Designing an antibody Fv against a Hymenobacter thioredoxin

The target is a thioredoxin from Hymenobacter, or possibly one domain of it. Every structure and every verdict on binding here is computed rather than measured.

Target sequence: MTFVSQLSPPPHTTDTAVLLVLLPITTNDSRQQHRIRVALEQLQQQLSPAIRVLKIDEATHPAVVHSFHAQQLPACVLVRQGVELWRQQGLPDAENEVALLLSKLTYNDPTCTVS

Starting Fv: VH: EVQLQQSGTVLARPGTSVKMSCKASGYTFTNYDMHWVKQRPGQGLEWIGSIYPGDGETNYKQKFKGKAKLTAVTSASTAYMEVNSLTNEDSAVYYCTRSQSVLGLSYWGQGTLVTVSA VL: DIQMTQTTSSLSASLGDRVTIGCRASQDIGKALNWYQQKPDGAVRLLIYYTDLSGSGVPSRFSGSGSGTHFSLTISNLEQEDIGTYFCHQVFSEPTTFGSGTKLEIK

Computed backbone of the complex, before any changes:
Amino acid sequence: MTFVSQLSPPPHTTDTAVLLVLLPITTNDSRQQHRIRVALEQLQQQLSPAIRVLKIDEATHPAVVHSFHAQQLPACVLVRQGVELWRQQGLPDAENEVALLLSKLTYNDPTCTVS
Amino acid sequence: EVQLQQSGTVLARPGTSVKMSCKASGYTFTNYDMHWVKQRPGQGLEWIGSIYPGDGETNYKQKFKGKAKLTAVTSASTAYMEVNSLTNEDSAVYYCTRSQSVLGLSYWGQGTLVTVSA
Amino acid sequence: DIQMTQTTSSLSASLGDRVTIGCRASQDIGKALNWYQQKPDGAVRLLIYYTDLSGSGVPSRFSGSGSGTHFSLTISNLEQEDIGTYFCHQVFSEPTTFGSGTKLEIK
């Protein structure tokens, strides 16, 4: 019997924004990790396909997390094409922040200018 | 638009120091690390170190500790690098580069050429 | 310090080819790996960050893959403007380090 692990395809040239959710070392509690994973999966469903949610743990990627210079963790940072568009302290709130996050993509549209 | 404008070419003598500048515009200077990268002629890229202008914290590759000094003047949105006790090994192009974070060096200055000769 | 190895120092290919450039880390760096292009005039550009995310204005023919210690940059449908030197860069820990570079030339 042969099971083939599903390989991630190479990224296509999508302009998909990424919401980076930065987690502190103290979230290694398995119950808390599970709650966060479920919440982020729900958020991902509401943000697709415009925003990809990506969790980054300080435990496994400390230099990456620390480079954002967040005052406190957890924090989230919205990035598009390597450019930070927005950030906040705390975990994202799926109930109230979907519209806010999507608005950050249109706010940075260079064709939308008011004199 | 983010721009990093570096100071011009330097011709220097061995044993002297050079201080080069990197003027930033188009973003909040104190919110992002500024990195410095060395490239000798025909060679690859070498990270020198970084400064966080928000608090002045610096990090250096070990070989550059005491050799390079990174500073920033927040009122002028300008980062500086001073390289002391110049030798031929210091002849290089020096880039300043701003990351969004360490995820990517998204913006690069045009480079400052330093040539050290007697 | 984490050493980054690009075993191919130069590569010659034809227009329209598919080219793959490899990079190996001396330890597990997760996905904290970037790719840069340096044009012959010295200008440096971010191509790929965090293994497989595209930088600003980067054509779709550039893609990245890998994790842990083995990483690749793939250029499909090679164009004349792709001439340059390609560097991998680990950002897992300080000091951050670059590979030695792979120079790409068009036959």

Numbering runs sequentially along each chain. Binder residues are marked VH or VL, and unmarked residues are the target's. The site centres on a helix, Pro62 to Phe68, flanked by His61 and His69. Beside it lie nonpolar strand residues, including Val18, Leu20 and Leu54, and a turn at Gln81 and Gly82. Each variant is built on, and compared with, the incumbent, the best design so far.

In the starting design, VH Leu103 rests on Phe68, while VH Ser106 grazes Gly82, VL Gly30 grazes His61, and VL Ser54 brushes Gln81 and Gly82. What do VH L103E and S106K, with VL G30N and S54D, mean for target engagement?

Prediction: Probably much weaker engagement, so the incumbent stays. No reliable pose emerges. A carboxylate against a phenyl ring is a plausible problem, but any of the four edits could contribute.

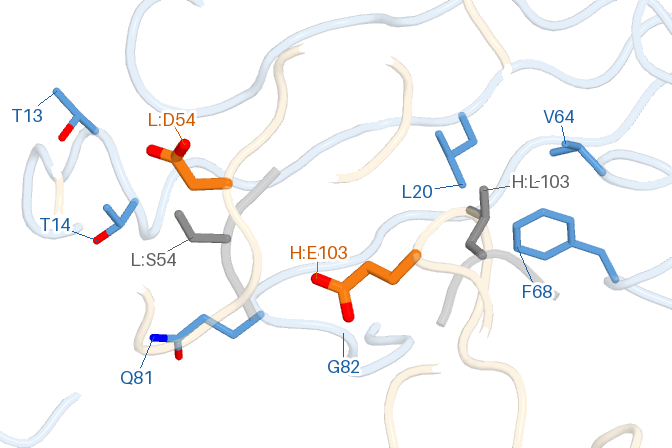
VH L103E and VL S54D near Phe68, Gln81 and Gly82, with old side chains gray, new ones orange and target residues blue. Each close-up shows one of several predicted models, with close polar atoms joined by dashes; the discussion ignores those that don't recur across predictions.

VH Tyr52, in CDR-H2, leans on His69, and VL Gly30, in CDR-L1, only skims His61. Which word fits binding with VH Y52H and VL G30Q: stronger or weaker?

Prediction: Weaker, and neither edit is kept. The complex is too uncertain to read contacts from, so the cause stays open.

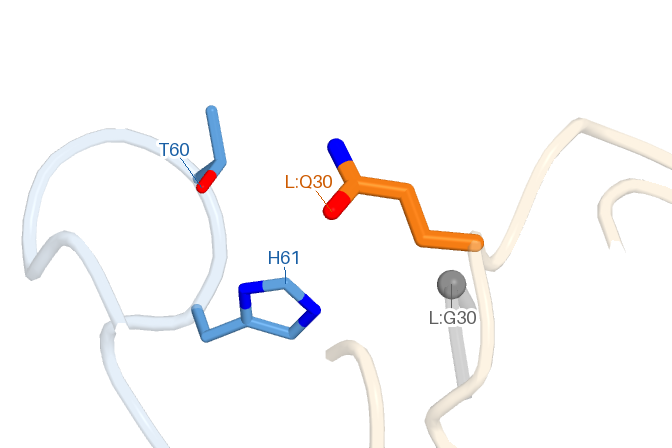
VL G30Q beside Thr60 and His61.

VL Gly30 has no side chain to offer nearby His61. How is binding affected by VL G30D alone?

Prediction: Positively, and this variant becomes the incumbent. VL Asp30 packs against His61 and hydrogen-bonds to it, while VH Leu103 gains contact with Leu20. A short carboxylate is a good acceptor for a histidine NH, which probably explains the gain.

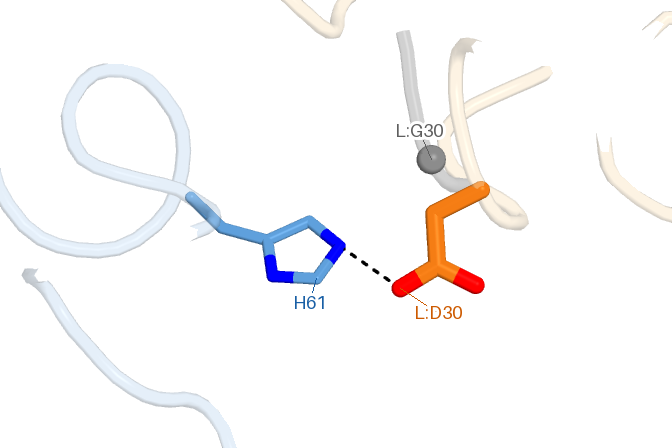
VL G30D beside His61.

VH Leu103, in CDR-H3, now lies against Leu20 and Phe68. What is the consequence of VH L103K for engagement?

Prediction: Probably weaker engagement, so the leucine stays. The pose shifts and the lysine lies by Ala63 and Ser67 instead. VH Ser101 picks up Val79, but VH Gln100 loses its hydrogen bonds and packing with Glu84. A compact, nonpolar side chain seems to suit this greasy surface better than a long, charged one.

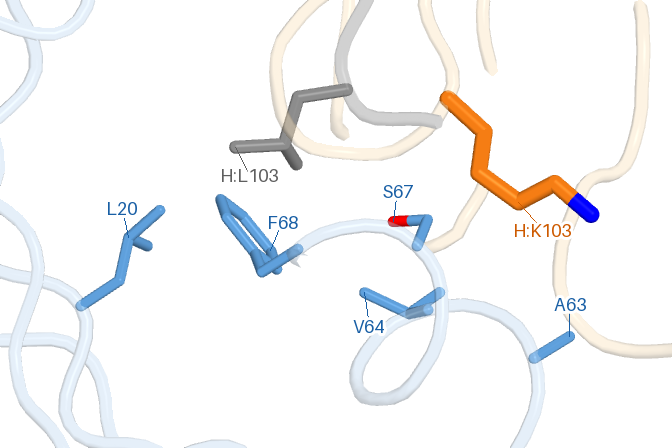
VH L103K among Leu20, Ala63, Val64, Ser67 and Phe68.

VH Val102 touches Val64 and Ser67, and its backbone hydrogen-bonds to the latter. VH Gly104, VL Lys31 and VL Glu94 have no lasting target contact. Is binding stronger or weaker with VH V102L and G104N plus VL K31D and E94Y?

Prediction: Much stronger, and all four edits carry forward. In a shifted pose, VH Leu102 reaches Leu20 and Phe68, VH Asn104 hydrogen-bonds to the Gly82 backbone, VL Tyr94 packs on Ala63, and VL Asp31 just brushes Arg52. VH Gln100 trades Glu84 for the Gly82 backbone, VH Ser101 gains Val79, and VH Leu103 gains Ala63. Better nonpolar burial with hydrogen bonds alongside is a likely reason, though no single edit can claim the credit.

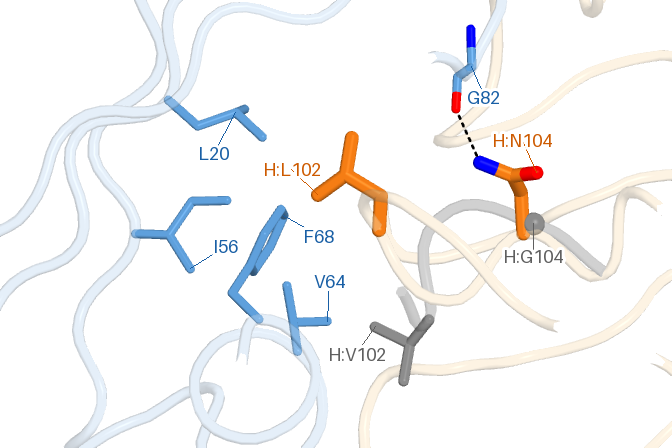
VH V102L and G104N near Leu20, Phe68 and Gly82, with the old binder laid onto the new pose.

VH Leu103 now sits on the helix, against Ala63, Val64 and Ser67. How is binding affected by VH L103Y?

Prediction: Very negatively, and the edit is dropped. The tyrosine keeps Ala63 and Ser67 but misses Val64. That small change hardly explains so large a loss. Perhaps a broad, rigid ring fits the helix less well than leucine does.

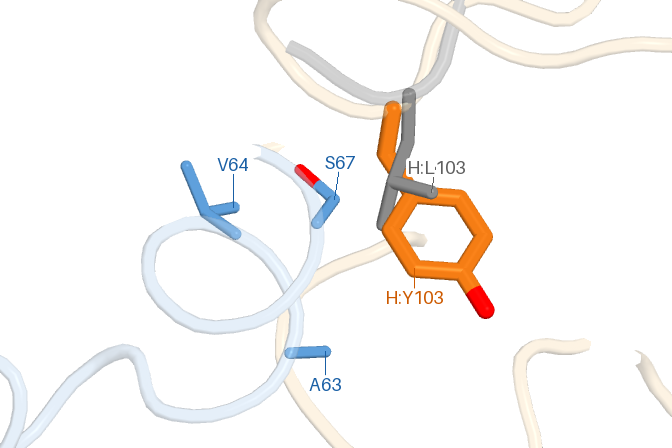
VH L103Y against Ala63, Val64 and Ser67.

VH Ser101 nestles against Phe68 and Val79, and VL Val91, in CDR-L3, lightly touches Ala63 and Val64. What do VH S101Y and VL V91W do to engagement?

Prediction: Probably much weaker engagement, leaving the incumbent in place. The Fv finds no dependable pose. Both edits put large rings where small residues sat, so crowding at either position is plausible.

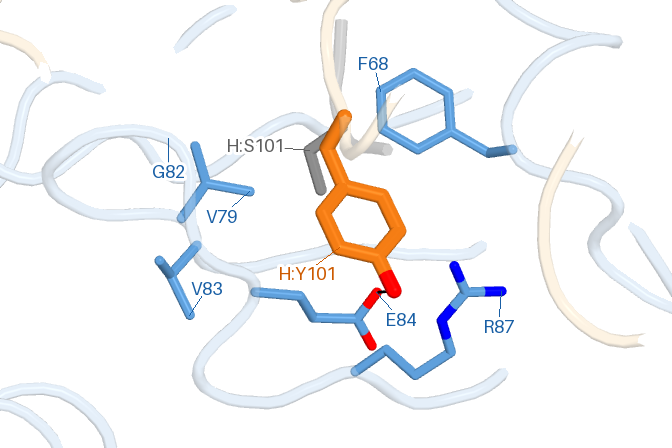
VH S101Y near Phe68, Val79, Gly82 and Glu84.

VH Asp33, in CDR-H1, hydrogen-bonds to His69, and both it and VH Tyr52 pack against that ring. Which word suits the binding of the VH D33E and Y52H variant: stronger or weaker?

Prediction: Weaker, so both original residues stay. Yet the His69 contacts survive, VH Glu33 adds Ser67, and VL Phe92 adds Thr60. The contacts do not account for the decline. VH Y52H has now appeared in two poorer variants, but never alone.

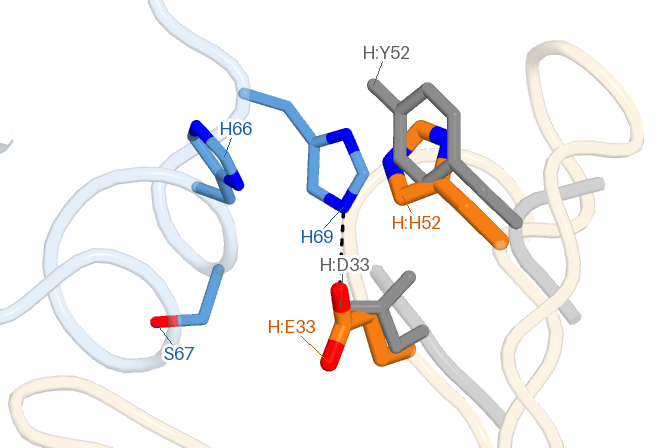
VH D33E and Y52H beside His66, Ser67 and His69.

VL Tyr49, a framework residue, covers Val79, Gln81 and Gly82 and hydrogen-bonds to the backbone of the last two. How does VL Y49T affect binding?

Prediction: Negatively, and the tyrosine is retained. The threonine makes no consistent target contact. Elsewhere, VH Leu103 loses Val64 and VL Phe92 gains Thr60. Threonine also has a hydroxyl, but is evidently too short to reach the turn.

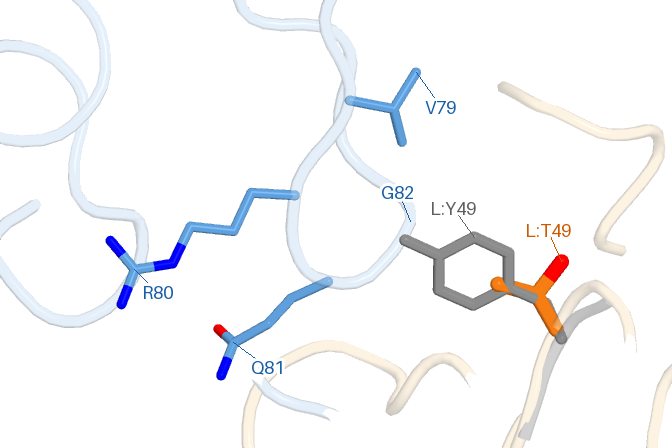
VL Y49T near Val79, Gln81 and Gly82.

VH Ser101 touches Phe68 and Val79. In CDR-L2, VL Leu53 packs on Val18, and VL Ser54 lies against Thr14 with a hydrogen bond between their backbones. VL Ser93 grazes Ala63. What follows for engagement from VH S101L with VL L53M, S54D and S93G?

Prediction: Probably much weaker engagement, and nothing is kept. No trustworthy pose is found. This is the second failure involving a larger residue at VH 101, which suggests limited room there, although other edits accompany it both times.

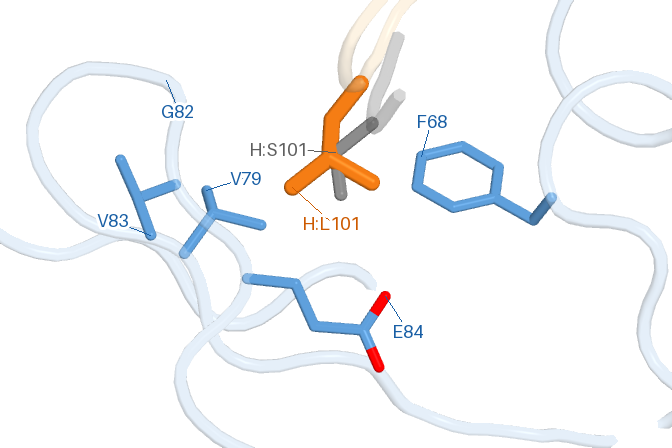
VH S101L near Phe68, Val79 and Gly82.

VH Leu103 contacts Ala63, Val64 and Ser67, and VL Tyr50 packs on Leu54. VL Asp31 skims Arg52, and VL Val91 skims Ala63 and Val64. Is binding stronger or weaker with VH L103Q and VL D31E, Y50V and V91Y?

Prediction: Weaker, so the incumbent holds. VH Gln103 keeps only Ser67. VL Glu31 and VL Val50 touch Phe3 instead of their old partners, and VL Tyr91 meets Met1 and Val64. VH Gln100 loses its Gly82 hydrogen bond, VH Ser101 leaves Phe68, and VL Asp30 stops packing on His61. New contacts at the target's N-terminus apparently cannot repay these losses at the centre.

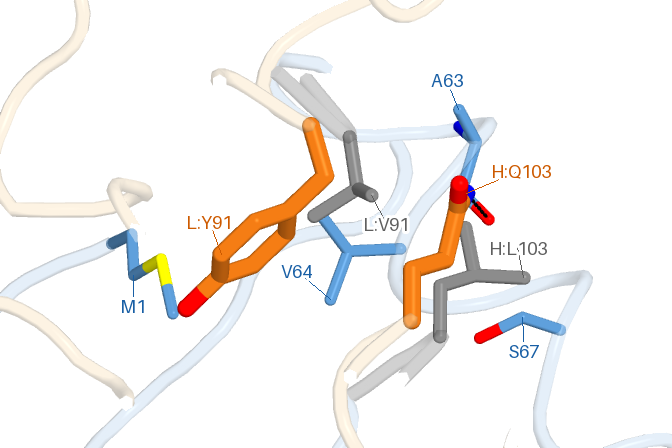
VH L103Q and VL V91Y near Met1, Ala63, Val64 and Ser67.

VH Leu103 rests on the helix, VL Tyr50 on Leu54 and VL Leu53 on Val18, while VL Ser56 pairs backbone to backbone with Gln81. How is binding affected by VH L103I with VL Y50R, L53I and S56G?

Prediction: Very negatively, and all four are discarded. The pose is unresolved, so explanations are tentative. The arginine brings positive charge to a nonpolar patch near Arg52, and isoleucine branches closer to the backbone than leucine, which may spoil a close fit.

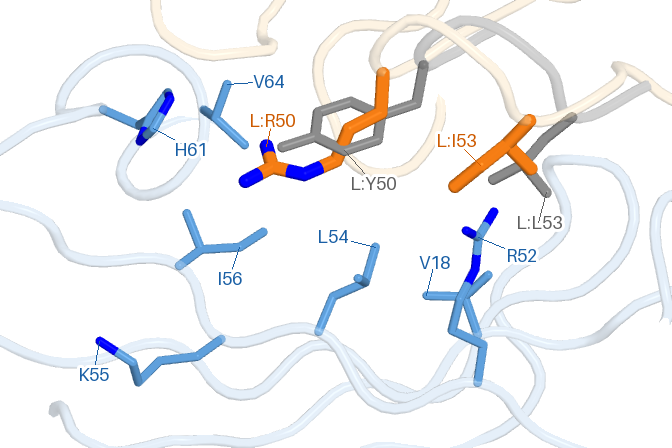
VL Y50R and L53I near Val18, Arg52 and Leu54.

VL Val91 makes only glancing contact with Ala63 and Val64. What is the consequence of VL V91I for engagement?

Prediction: Probably no change, and the valine stays. The isoleucine touches the same pair just as lightly, while VH Leu103 loses Val64. The extra carbon seems to be tolerated without adding useful packing.

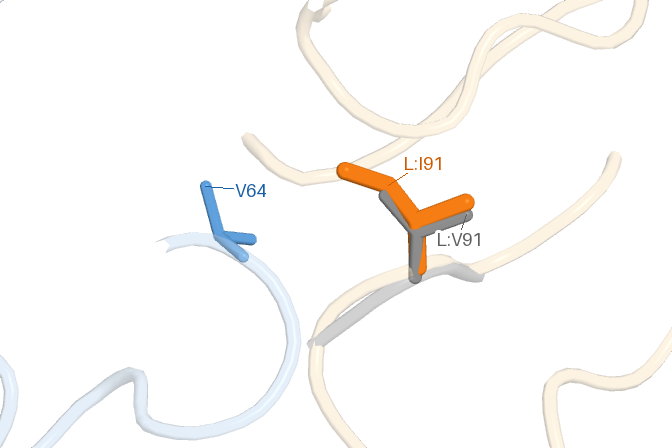
VL V91I beside Val64.

In CDR-L3, VL Phe92 packs on His61, and VL Pro95 has no stable contact with the target. Which word fits binding with VL F92Y and P95S: stronger or weaker?

Prediction: Stronger, making this the incumbent. VL Tyr92 keeps His61 and adds a hydrogen bond to the Thr60 backbone. VL Tyr94 gains one to His66, though VH Leu103 loses Ala63. The added hydroxyl is an appealing explanation, but VL Ser95, while still clear of the target, may help by relaxing the loop.

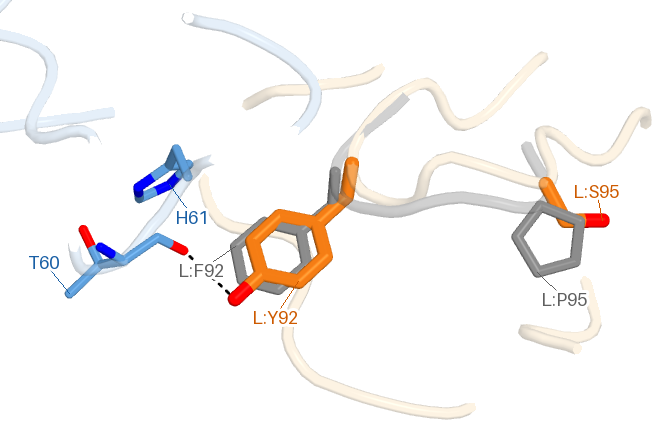
VL F92Y and P95S near Thr60 and His61.

VL Asp31 now has no regular partner, VL Tyr50 packs on Leu54, VL Val91 grazes Val64, and VL Ser93 grazes Ala63. How is binding affected by VL D31Y, Y50N, V91W and S93Y?

Prediction: Very negatively, so the incumbent remains. The pose shifts: VL Tyr31 packs on and hydrogen-bonds to Gln6, VL Trp91 presses on Val64, and VL Tyr94 reaches Ser67. However, VL Asn50 scarcely meets Leu54, VL Tyr93 finds no partner, VH Leu103 leaves Ser67, and VL Asp30 loses His61 entirely. The added bulk may displace the Fv from better contacts.

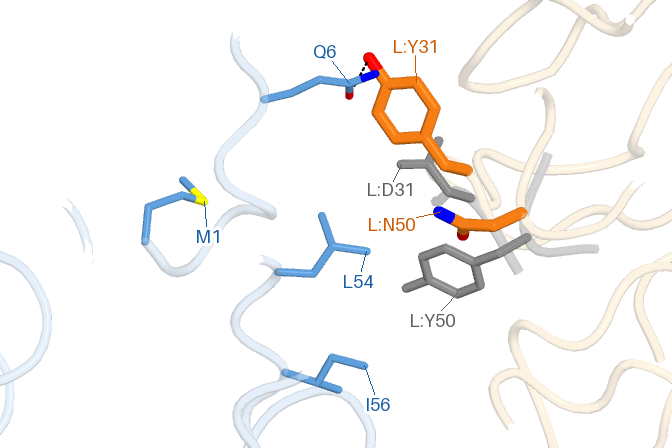
VL Y50N and D31Y near Met1, Gln6 and Leu54.

The best design overall carries VH V102L and G104N with VL G30D, K31D, F92Y, E94Y and P95S. It is predicted to bind far better than the start, through a confidently modelled interface.

Final Fv: VH: EVQLQQSGTVLARPGTSVKMSCKASGYTFTNYDMHWVKQRPGQGLEWIGSIYPGDGETNYKQKFKGKAKLTAVTSASTAYMEVNSLTNEDSAVYYCTRSQSLLNLSYWGQGTLVTVSA VL: DIQMTQTTSSLSASLGDRVTIGCRASQDIDDALNWYQQKPDGAVRLLIYYTDLSGSGVPSRFSGSGSGTHFSLTISNLEQEDIGTYFCHQVYSYSTTFGSGTKLEIK

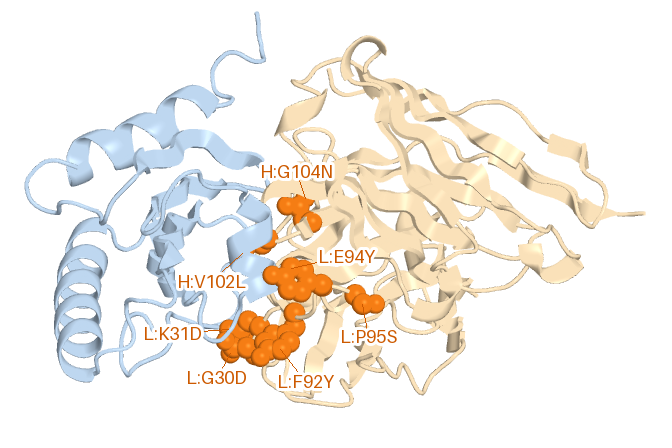
The whole final complex, with the target pale blue, the binder pale orange and side chains that differ from the start as orange spheres.

What does this target want from a binder? The predictions favor a nonpolar centre ringed by hydrogen bonds. In CDR-H3, that means leucine at VH 102 for Leu20 and Phe68, leucine at VH 103 against the helix, and probably a small residue at VH 101. VL Tyr50 and VL Leu53 cover Leu54 and Val18.

Around the edge, they favor short acids for the histidines, VL Asp30 at His61 and VH Asp33 at His69, with VL Tyr92 and VH Tyr52 packing alongside and VL Tyr94 reaching His66. The Gln81 and Gly82 backbone takes hydrogen bonds from VL Tyr49, VL Ser56, VH Gln100 and VH Asn104, and VL Asp52 forms a salt bridge with Arg52. Single edits give the firmest support to VL Asp30, VL Tyr49 and VH Leu103.

The predictions disfavor lysine or tyrosine at VH 103 and shortening VL Tyr49. Less certainly, since these edits come only in groups, they discourage enlarging VH 101, placing rings at VL 91, and replacing VL Tyr50 or VH Tyr52.